# Reading a nanobody interface on an Hpt domain

The target, an Hpt domain-containing protein from Bradyrhizobium (possibly a single domain of it): MKDVETFDKDVLRQLISELGPEDTAEVLRAFLDDTNRKIAVLDTACPDPVLVRQEAHSIKSSAGTFGFLTLSMLASEVEQYALCMSPEQLKKATLSLRKIIEETVDFARSVLLAANMEIE

The starting nanobody: QVQLQESGGGVVGPGGSLRLACAFSGRGSRNLDMAWFRQTPGEERDFVAAILSRLDVTSYGDFVEGRFTITRDNAKNTVNLQMNFLKPEDTADYYCAATWYVKDRNDYDYWGQGTQVTVSS

Co-folded model of the target and the binder:
């Protein structure tokens, strides 16, 4: 794997400096809940490529706000290619997103929120 | 270090076939998204085909559909471009490209030196 970290501390630190740790934690919790809902909606036998593209775009942007690079980058690839994917490829893509979302949610809750948004 | 080396270029008649290969190496390179581009002198680089490692998706430029096939051989660490029914307008330098994540269809981090394909009547 490339040496790019899954989490960009500088991005999150900047957000904390703008909002403060309590407001950032609140927005982060909302992001985690919303992202779980989106992937659950997409995790069907026949995902709609237009809906997948729309939700991937949303996840790309919001994950990027918190510095979740792996999630943001995978969502970006899904957004770029959703309309030309077969149903099988779309299902694989949503499973890949789900896996990375679960890893991101676990990291955010067990590390970031548990440490009261103190990073470093 | 990611390294890319193209091969398989040459001269062929119209309607002929060529198979280009891009050998890739470097730590984690099997996770790279890979693509082929082409360029004629004085023109902008054209997207030919891509193969995404994590999503297992292939994509082709509009001019290509049906004639070219991109494949990945992880045993040989190569990405191949099978080109069939070649036309004189396919004459160009063909470049292998790679990136860890595709953010934009034309924005790749690593590039090979190119291999020339000439389709002459």
């Amino acid at each position: 794997m490339k040496d790019v970290e899954t989490f960009d501390k500088d991005v999150l630190r900047q957000l904390i400096s703008e909002l403060g740790p309590e407001d950032t934690a609140e927005v982060l919790r909302a992001f985690l809940d919303d992202t779980n809902r989106k992937i659950a909606v997409l995790d069907t036998a026949c995902p709609d490529p237009v809906l997948v593209r729309q939700e991937a775009h949303s996840i790309k942007s919001s994950a990027g706000t918190f510095g979740f690079l792996t999630l943001s980058m995978l969502a970006s690839e899904v957004e770029q290619y959703a309309l030309c994917m077969s149903p099988e490829q779309l299902k694989k893509a949503t499973l890949s997103l789900r896996k990375i979302i679960e890893e991101t949610v676990d990291f955010a809750r067990s590390v970031l929120l548990a440490a009261n948004m103190e990073i470093e | 270090q990611v390294q890319l080396q193209e091969s398989g270029g040459g001269v062929v008649g119209p309607g002929g076939s060529l198979r280009l290969a891009c050998a890739f190496s470097g730590r984690g390179s099997r996770n790279l998204d890979m693509a082929w581009f082409r360029q004629t002198p004085g023109e902008e680089r054209d997207f030919v085909a891509a193969i995404l490692s994590r999503l297992d998706v292939t994509s082709y430029g509009d001019f290509v559909e049906g004639r070219f096939t991109i494949t990945r051989d992880n045993a040989k660490n190569t990405v191949n471009l099978q080109m069939n029914f070649l036309k004189p307008e396919d004459t160009a330098d063909y470049y292998c490209a790679a990136t860890w994540y595709v953010k934009d269809r034309n924005d790749y981090d690593y590039w090979g030196q190119g291999t020339q394909v000439t389709v002459s009547s």

The site is a largely helical surface spanning the target's Thr70 to Ser96, with Cys84 and Met85 in a loop. The binder's CDR2 lies across the target's Tyr81 and nearby hydrophobic residues, while CDR3 meets Met73, Glu77 and Gln80. Numbering runs sequentially along each chain, not by an antibody scheme.

All structures and effects here come from a prediction model; binding has not been measured. Every substitution is in the binder, and each variant is built on and compared with the best design so far.

## Around the target's Glu77 and Gln80

Q: What happens with serine in place of Asp33, leucine in place of Tyr101 and glutamate in place of Asp104?

A: The variant is predicted to weaken binding, and the starting design stays. Asp33 sits near the like charge of the target's Glu77, Tyr101 rests on its Met73 and Glu77, and Asp104 grazes its Gln80. The variant cannot be placed reliably, so its contacts offer no explanation.

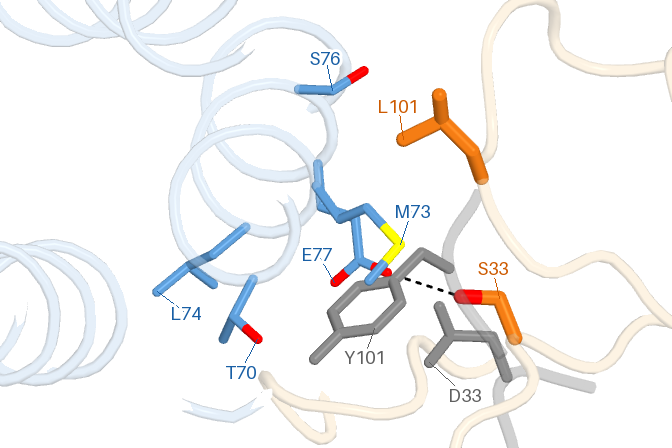
Leucine in place of Tyr101 and serine in place of Asp33 near the target's Met73 and Glu77, with old side chains gray, new ones orange and target residues blue. In every panel, a dashed line is a polar contact in that particular model; the text follows the consensus of the predictions, so the two can differ.

Q: What about asparagine in place of Asp33, asparagine in place of Thr58 and methionine in place of Arg105?

A: The modelled interface improves greatly, and all three are carried forward. Asn33 hydrogen-bonds to the target's Glu77, probably relieving a repulsion. Asn58 turns a glancing contact with the target's Gln89 into a backbone hydrogen bond. Arg105 only brushes the target's Gln80 and Tyr81, whereas Met105 lies against both and bonds to Gln80 through its backbone. Each could contribute.

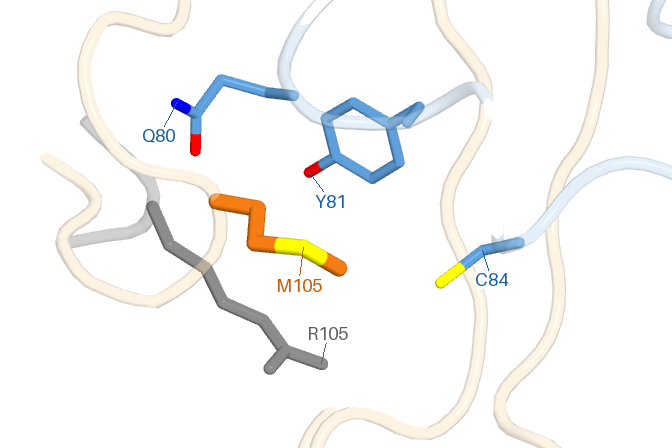
Methionine in place of Arg105, beside the target's Gln80, Tyr81 and Cys84.

Q: How does the design respond to glutamine in place of Asn58, tyrosine in place of Lys103 and glutamine in place of Asp104?

A: It is far less likely to bind, by the model, and the variant is dropped. Beforehand, the backbones of Asn58 and Lys103 bond to the target's Gln89 and Gln80, respectively. Larger side chains might disturb them, but no dependable structure emerges to check this.

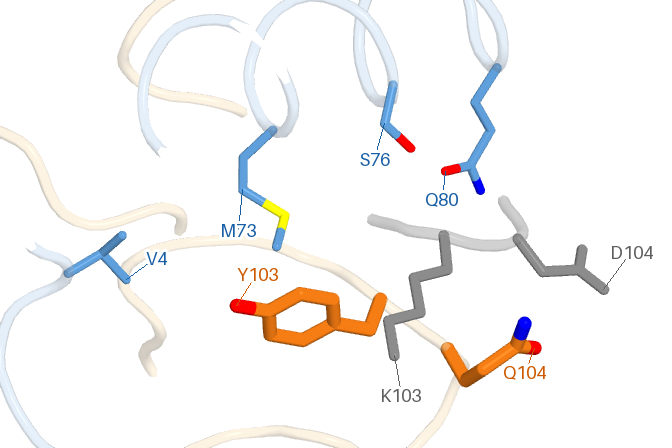
Tyrosine in place of Lys103 and glutamine in place of Asp104, near the target's Ser76 and Gln80.

## The patch at the target's Met73 and Leu74

Q: What follows from threonine in place of Gly28, serine in place of Arg30 and tryptophan in place of Tyr101?

A: The combination is predicted to be beneficial and is kept. CDR1 positions 28 and 30 make no lasting target contact before or after. Tyr101 covers the target's Met73, while Trp101 also reaches Met1, Thr70 and Leu74. The broader ring plausibly buries more hydrophobic surface, though its effect is not isolated.

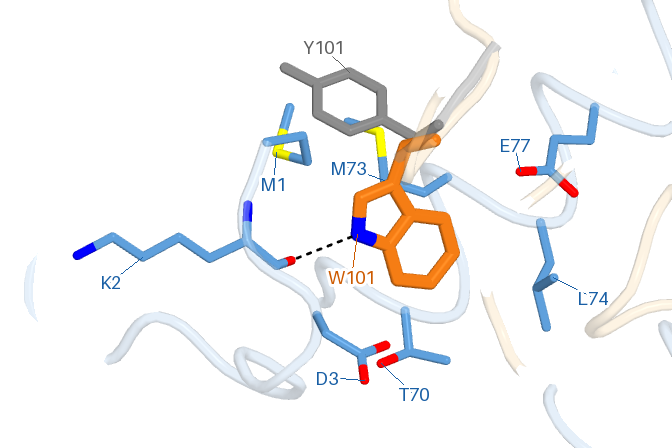
Tryptophan in place of Tyr101, with the target's Met1, Thr70, Met73 and Leu74.

Q: And tyrosine in place of both Trp100 and Trp101?

A: This is predicted to be about neutral, so the tryptophans stay. Position 100 leaves the target's Met1 and Asp3, position 101 retreats to Met73, and the binder's Val102 loses its backbone bond to the target's Glu77. These losses do not explain the level result, which cautions against crediting Trp101 alone for the previous gain.

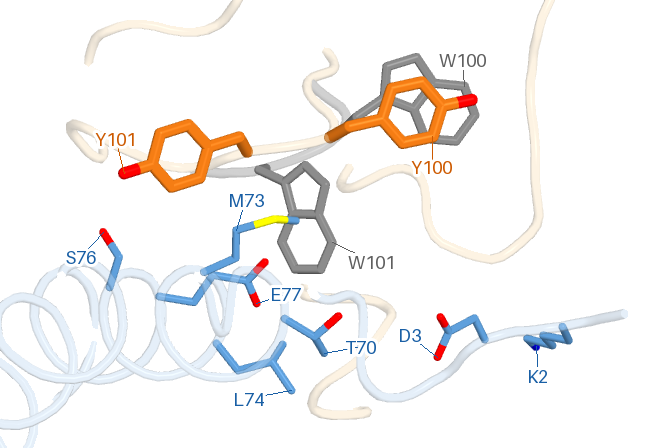
Tyrosine in place of Trp100 and Trp101, near the target's Asp3, Met73 and Leu74.

## Both sides of the target's Tyr81

Q: What is the effect of alanine in place of Ser29, lysine in place of Val57 and serine in place of Met105?

A: The variant is predicted to weaken binding sharply and is set aside. Its position on the target is uncertain. Val57 nestles among the target's Met85, Gln89, Lys92 and Ala93, where lysine could be crowded and repelled by Lys92. Serine is probably too short to cover the target's Tyr81 as Met105 does.

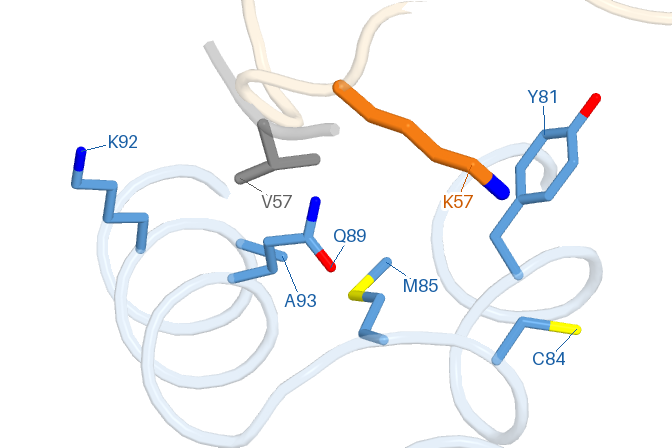
Lysine in place of Val57, among the target's Met85, Gln89, Lys92 and Ala93.

Q: How does tyrosine in place of Trp100 fare with proline in place of Met105?

A: The modelled interface deteriorates badly, and neither is kept. Tyr100 again leaves the target's Met1 and Asp3. Pro105 only skims the target's Gln80 and Tyr81, and the backbone bond to Gln80 disappears. Proline lacks an amide hydrogen and constrains the loop; since Tyr100 also occurs in the neutral variant, proline is the likelier cause.

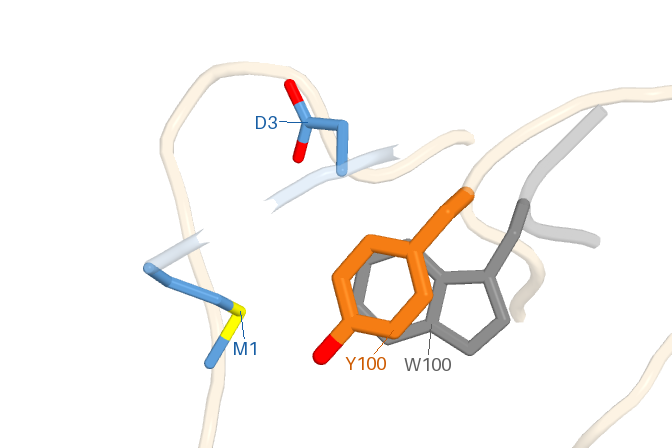
Tyrosine in place of Trp100, near the target's Met1 and Asp3.

Q: What comes of asparagine in place of Arg54, glutamine in place of Ser59 and leucine in place of Met105?

A: The set is predicted to be strongly deleterious and is discarded. Arg54 forms a salt bridge with the target's Asp3, which neutral asparagine cannot, and Ser59 fits against the target's Tyr81 and Cys84, where glutamine may lack room. Without a trustworthy arrangement for the variant, these remain guesses.

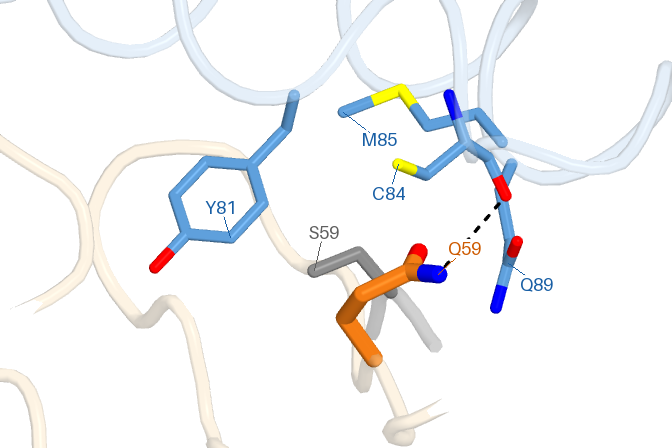
Glutamine in place of Ser59, beside the target's Tyr81 and Cys84.

Q: What about tyrosine in place of Ala50, glutamine in place of Asp56 and isoleucine in place of Met105?

A: The variant is far inferior by the score and goes no further. Tyr50 still meets the target's Tyr81. Gln56 keeps the backbone bond to the target's Lys92 but loses the salt bridge, and Ile105 keeps its backbone bond to the target's Gln80 but no longer lies against it. The binder's Tyr60 also loses its backbone pairing with the target's Cys84, suggesting that bulk or branching shifts the fit.

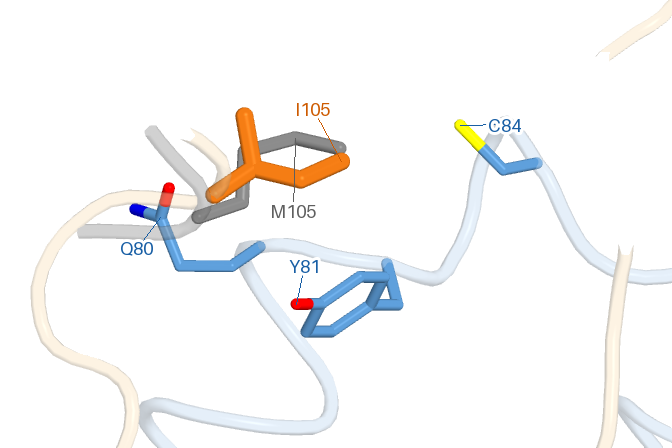
Isoleucine in place of Met105, with the target's Gln80, Tyr81 and Cys84.

## The CDR2 and CDR3 contact surfaces

Q: What happens with alanine in place of Val57 and aspartate in place of Trp100?

A: The pair is predicted to strengthen binding, and both are carried forward. Ala57 retains valine's contacts with the target's Met85, Gln89 and Ala93, but not Lys92. Asp100 gives up the target's Met1 and Asp3. Meanwhile the binder's Leu55 reaches the target's Ala93, Trp101 reaches Glu77, and the Val102 backbone bonds to Gln80. Smaller side chains may let both loops settle onto the helices.

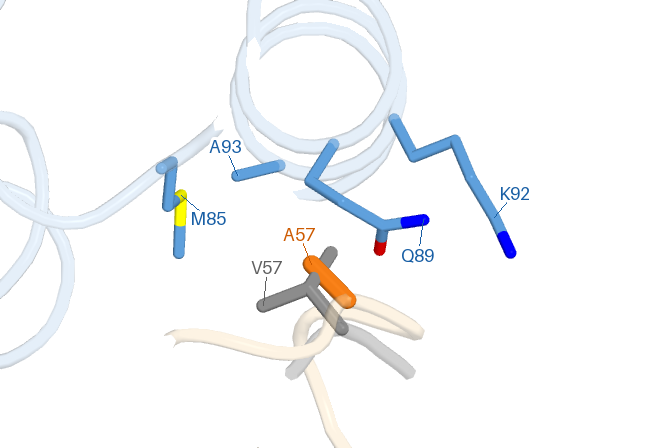
Alanine in place of Val57, facing the target's Met85, Gln89, Lys92 and Ala93.

Q: How do tyrosine in place of Leu55 and asparagine in place of Met105 affect the design?

A: It is much less likely to bind, by the model, so both are rejected. No reliable complex is predicted. Leu55 sits among the target's Leu74, Glu77, Val78 and Ala93, with a backbone bond to Ser96. Tyrosine may overfill that space, while polar Asn105 may cover the target's Tyr81 poorly.

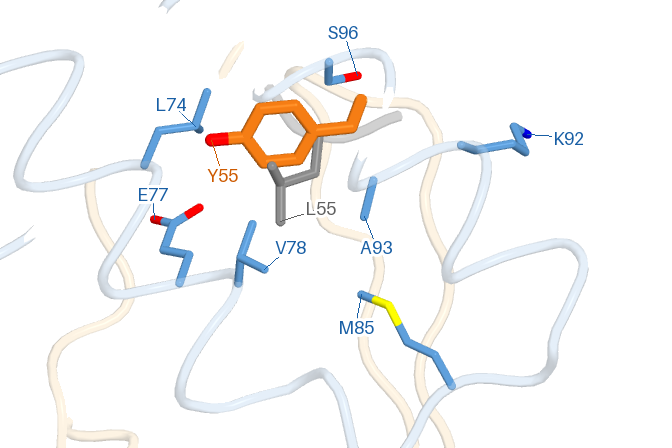
Tyrosine in place of Leu55, laid onto the earlier design's pose near the target's Leu74, Val78 and Ala93.

Q: And tryptophan in place of Leu52 with leucine in place of Trp101?

A: These are predicted to be highly deleterious and are not kept. The model again finds no convincing placement. Tryptophan could crowd the target's Tyr81, which Leu52 already touches, and leucine may be too small to span the target's Met73, Leu74 and Glu77.

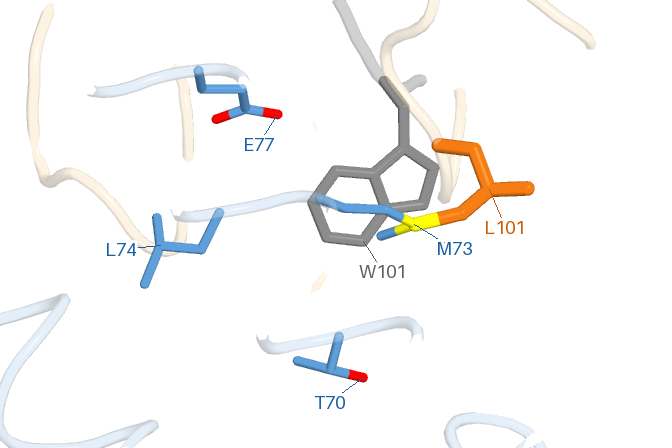
Leucine in place of Trp101, near the target's Met73, Leu74 and Glu77.

Q: What follows from valine in place of Ala57, tyrosine in place of Trp101 and arginine in place of Met105?

A: The modelled interface deteriorates, and the best design so far stands. Val57 regains the target's Lys92, but Tyr101 covers only Met73, and Arg105 rests on Tyr81 with just its backbone bond to Gln80. The binder's Val102 loses its backbone bonds to the target's Glu77 and Gln80 and gains one to Ser76, suggesting that CDR3 shifts.

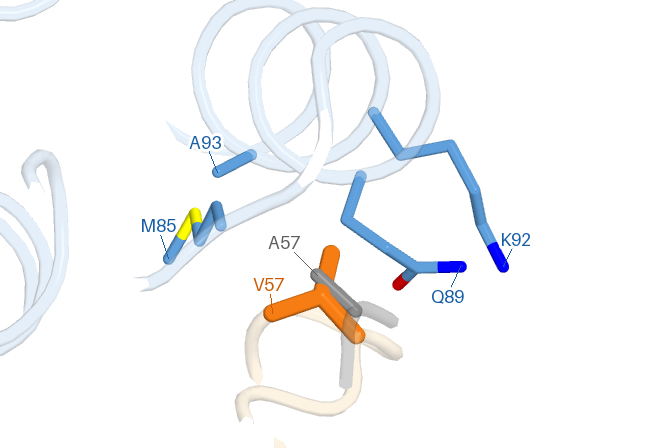
Valine in place of Ala57, with the target's Met85, Lys92 and Ala93.

Q: What is the effect of valine in place of Leu52 and asparagine in place of both Asp100 and Asp104?

A: The variant is inferior by the score and is dropped. Val52 keeps contact with the target's Tyr81 and adds Glu77, while positions 100 and 104 stay marginal. Elsewhere, the binder's Asp56 loses its salt bridge to the target's Lys92, and Lys103 takes over from Val102 in bonding to Gln80. The cost may therefore be indirect.

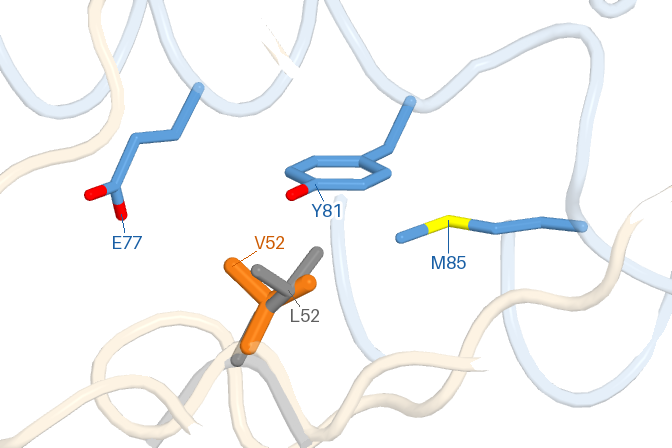
Valine in place of Leu52, beside the target's Glu77 and Tyr81.

Q: What about serine in place of both Asn33 and Leu52?

A: The pair is predicted to weaken binding greatly and is discarded. Both serines hydrogen-bond to the target's Glu77, and Ser52 still touches Tyr81. However, the binder's Phe47 leaves Tyr81, and Leu55 moves from the target's Leu74 and Ser96 toward Tyr81 and Met85. Added polar contact apparently cannot make up for the rearranged hydrophobic fit.

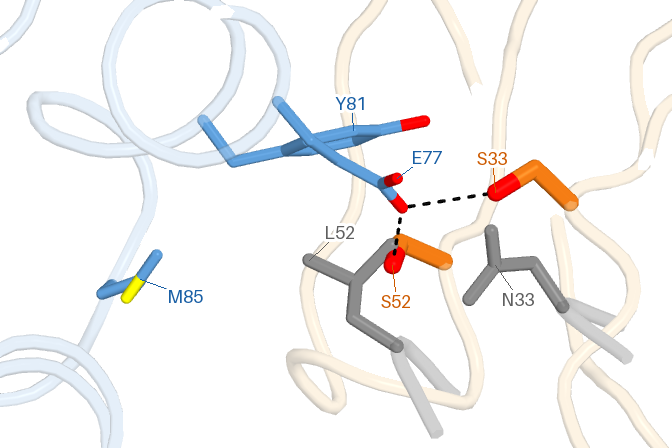
Serine in place of Leu52 and Asn33, near the target's Glu77 and Tyr81.

Q: How do valine in place of Ala57, threonine in place of Asn58 and arginine in place of Met105 fare?

A: They are predicted to be deleterious and are not adopted. Val57 again adds the target's Lys92, while Thr58 and Arg105 preserve their predecessors' contacts. As in the other variant with Val57 and Arg105, the binder's Leu55 loses the target's Ala93 and Val102 loses its bond to Gln80. Both contacts arrived alongside Ala57, hinting that valine holds the loops slightly away.

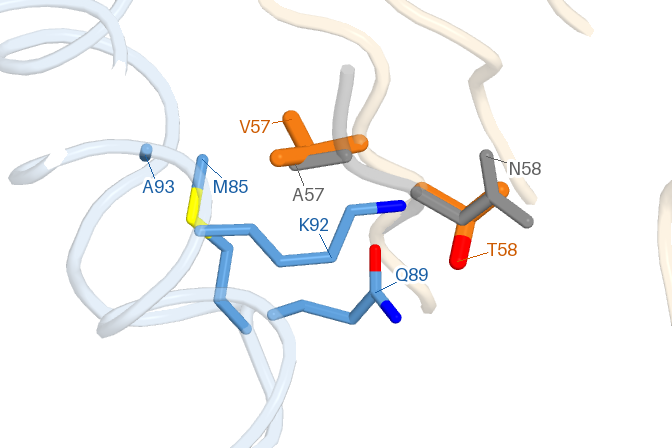
Valine in place of Ala57 and threonine in place of Asn58, by the target's Met85, Gln89 and Lys92.

## The whole interface

The best design overall: QVQLQESGGGVVGPGGSLRLACAFSGRTSSNLNMAWFRQTPGEERDFVAAILSRLDANSYGDFVEGRFTITRDNAKNTVNLQMNFLKPEDTADYYCAATDWVKDMNDYDYWGQGTQVTVSS

It carries Thr28, Ser30, Asn33, Ala57, Asn58, Asp100, Trp101 and Met105. Its interface is modelled with confidence, and it is far more likely to bind than the starting design, by the model.

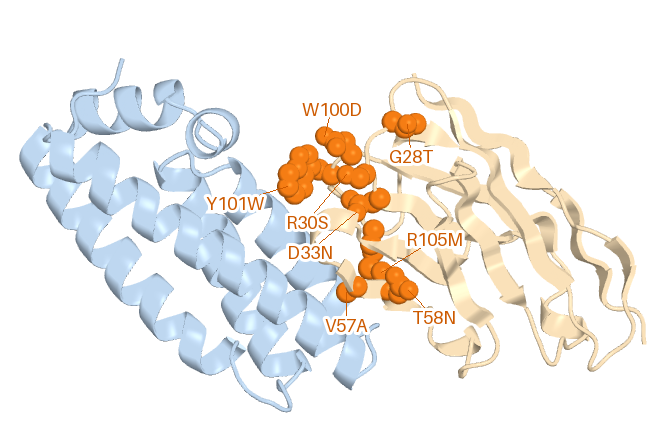
The final complex, with the target pale blue, the binder pale orange and side chains that differ from the start as orange spheres.

The predictions favor a binder that surrounds the target's Tyr81 with nonpolar side chains: Phe47, Leu52, Val102 and a flexible, unbranched Met105. They favor leucine at 55 between the target's Leu74, Val78 and Ala93, a small residue at 57, and an aromatic at 101 over the target's Met73, with tryptophan's edge over tyrosine uncertain.

For polar contacts, they favor neutral Asn33 beside the target's Glu77 and acidic Asp56 opposite its Lys92. Backbone bonds run from binder positions 58, 60, 102 and 105 to the target's Gln89, Cys84, Glu77 and Gln80. Position 100 needs little target contact.

They disfavor extra bulk at binder positions 50, 52, 55, 57 and 59, serine at 52, leucine at 101 and every replacement tried for Met105. Because substitutions always come in groups, these preferences are inferences rather than single-residue effects.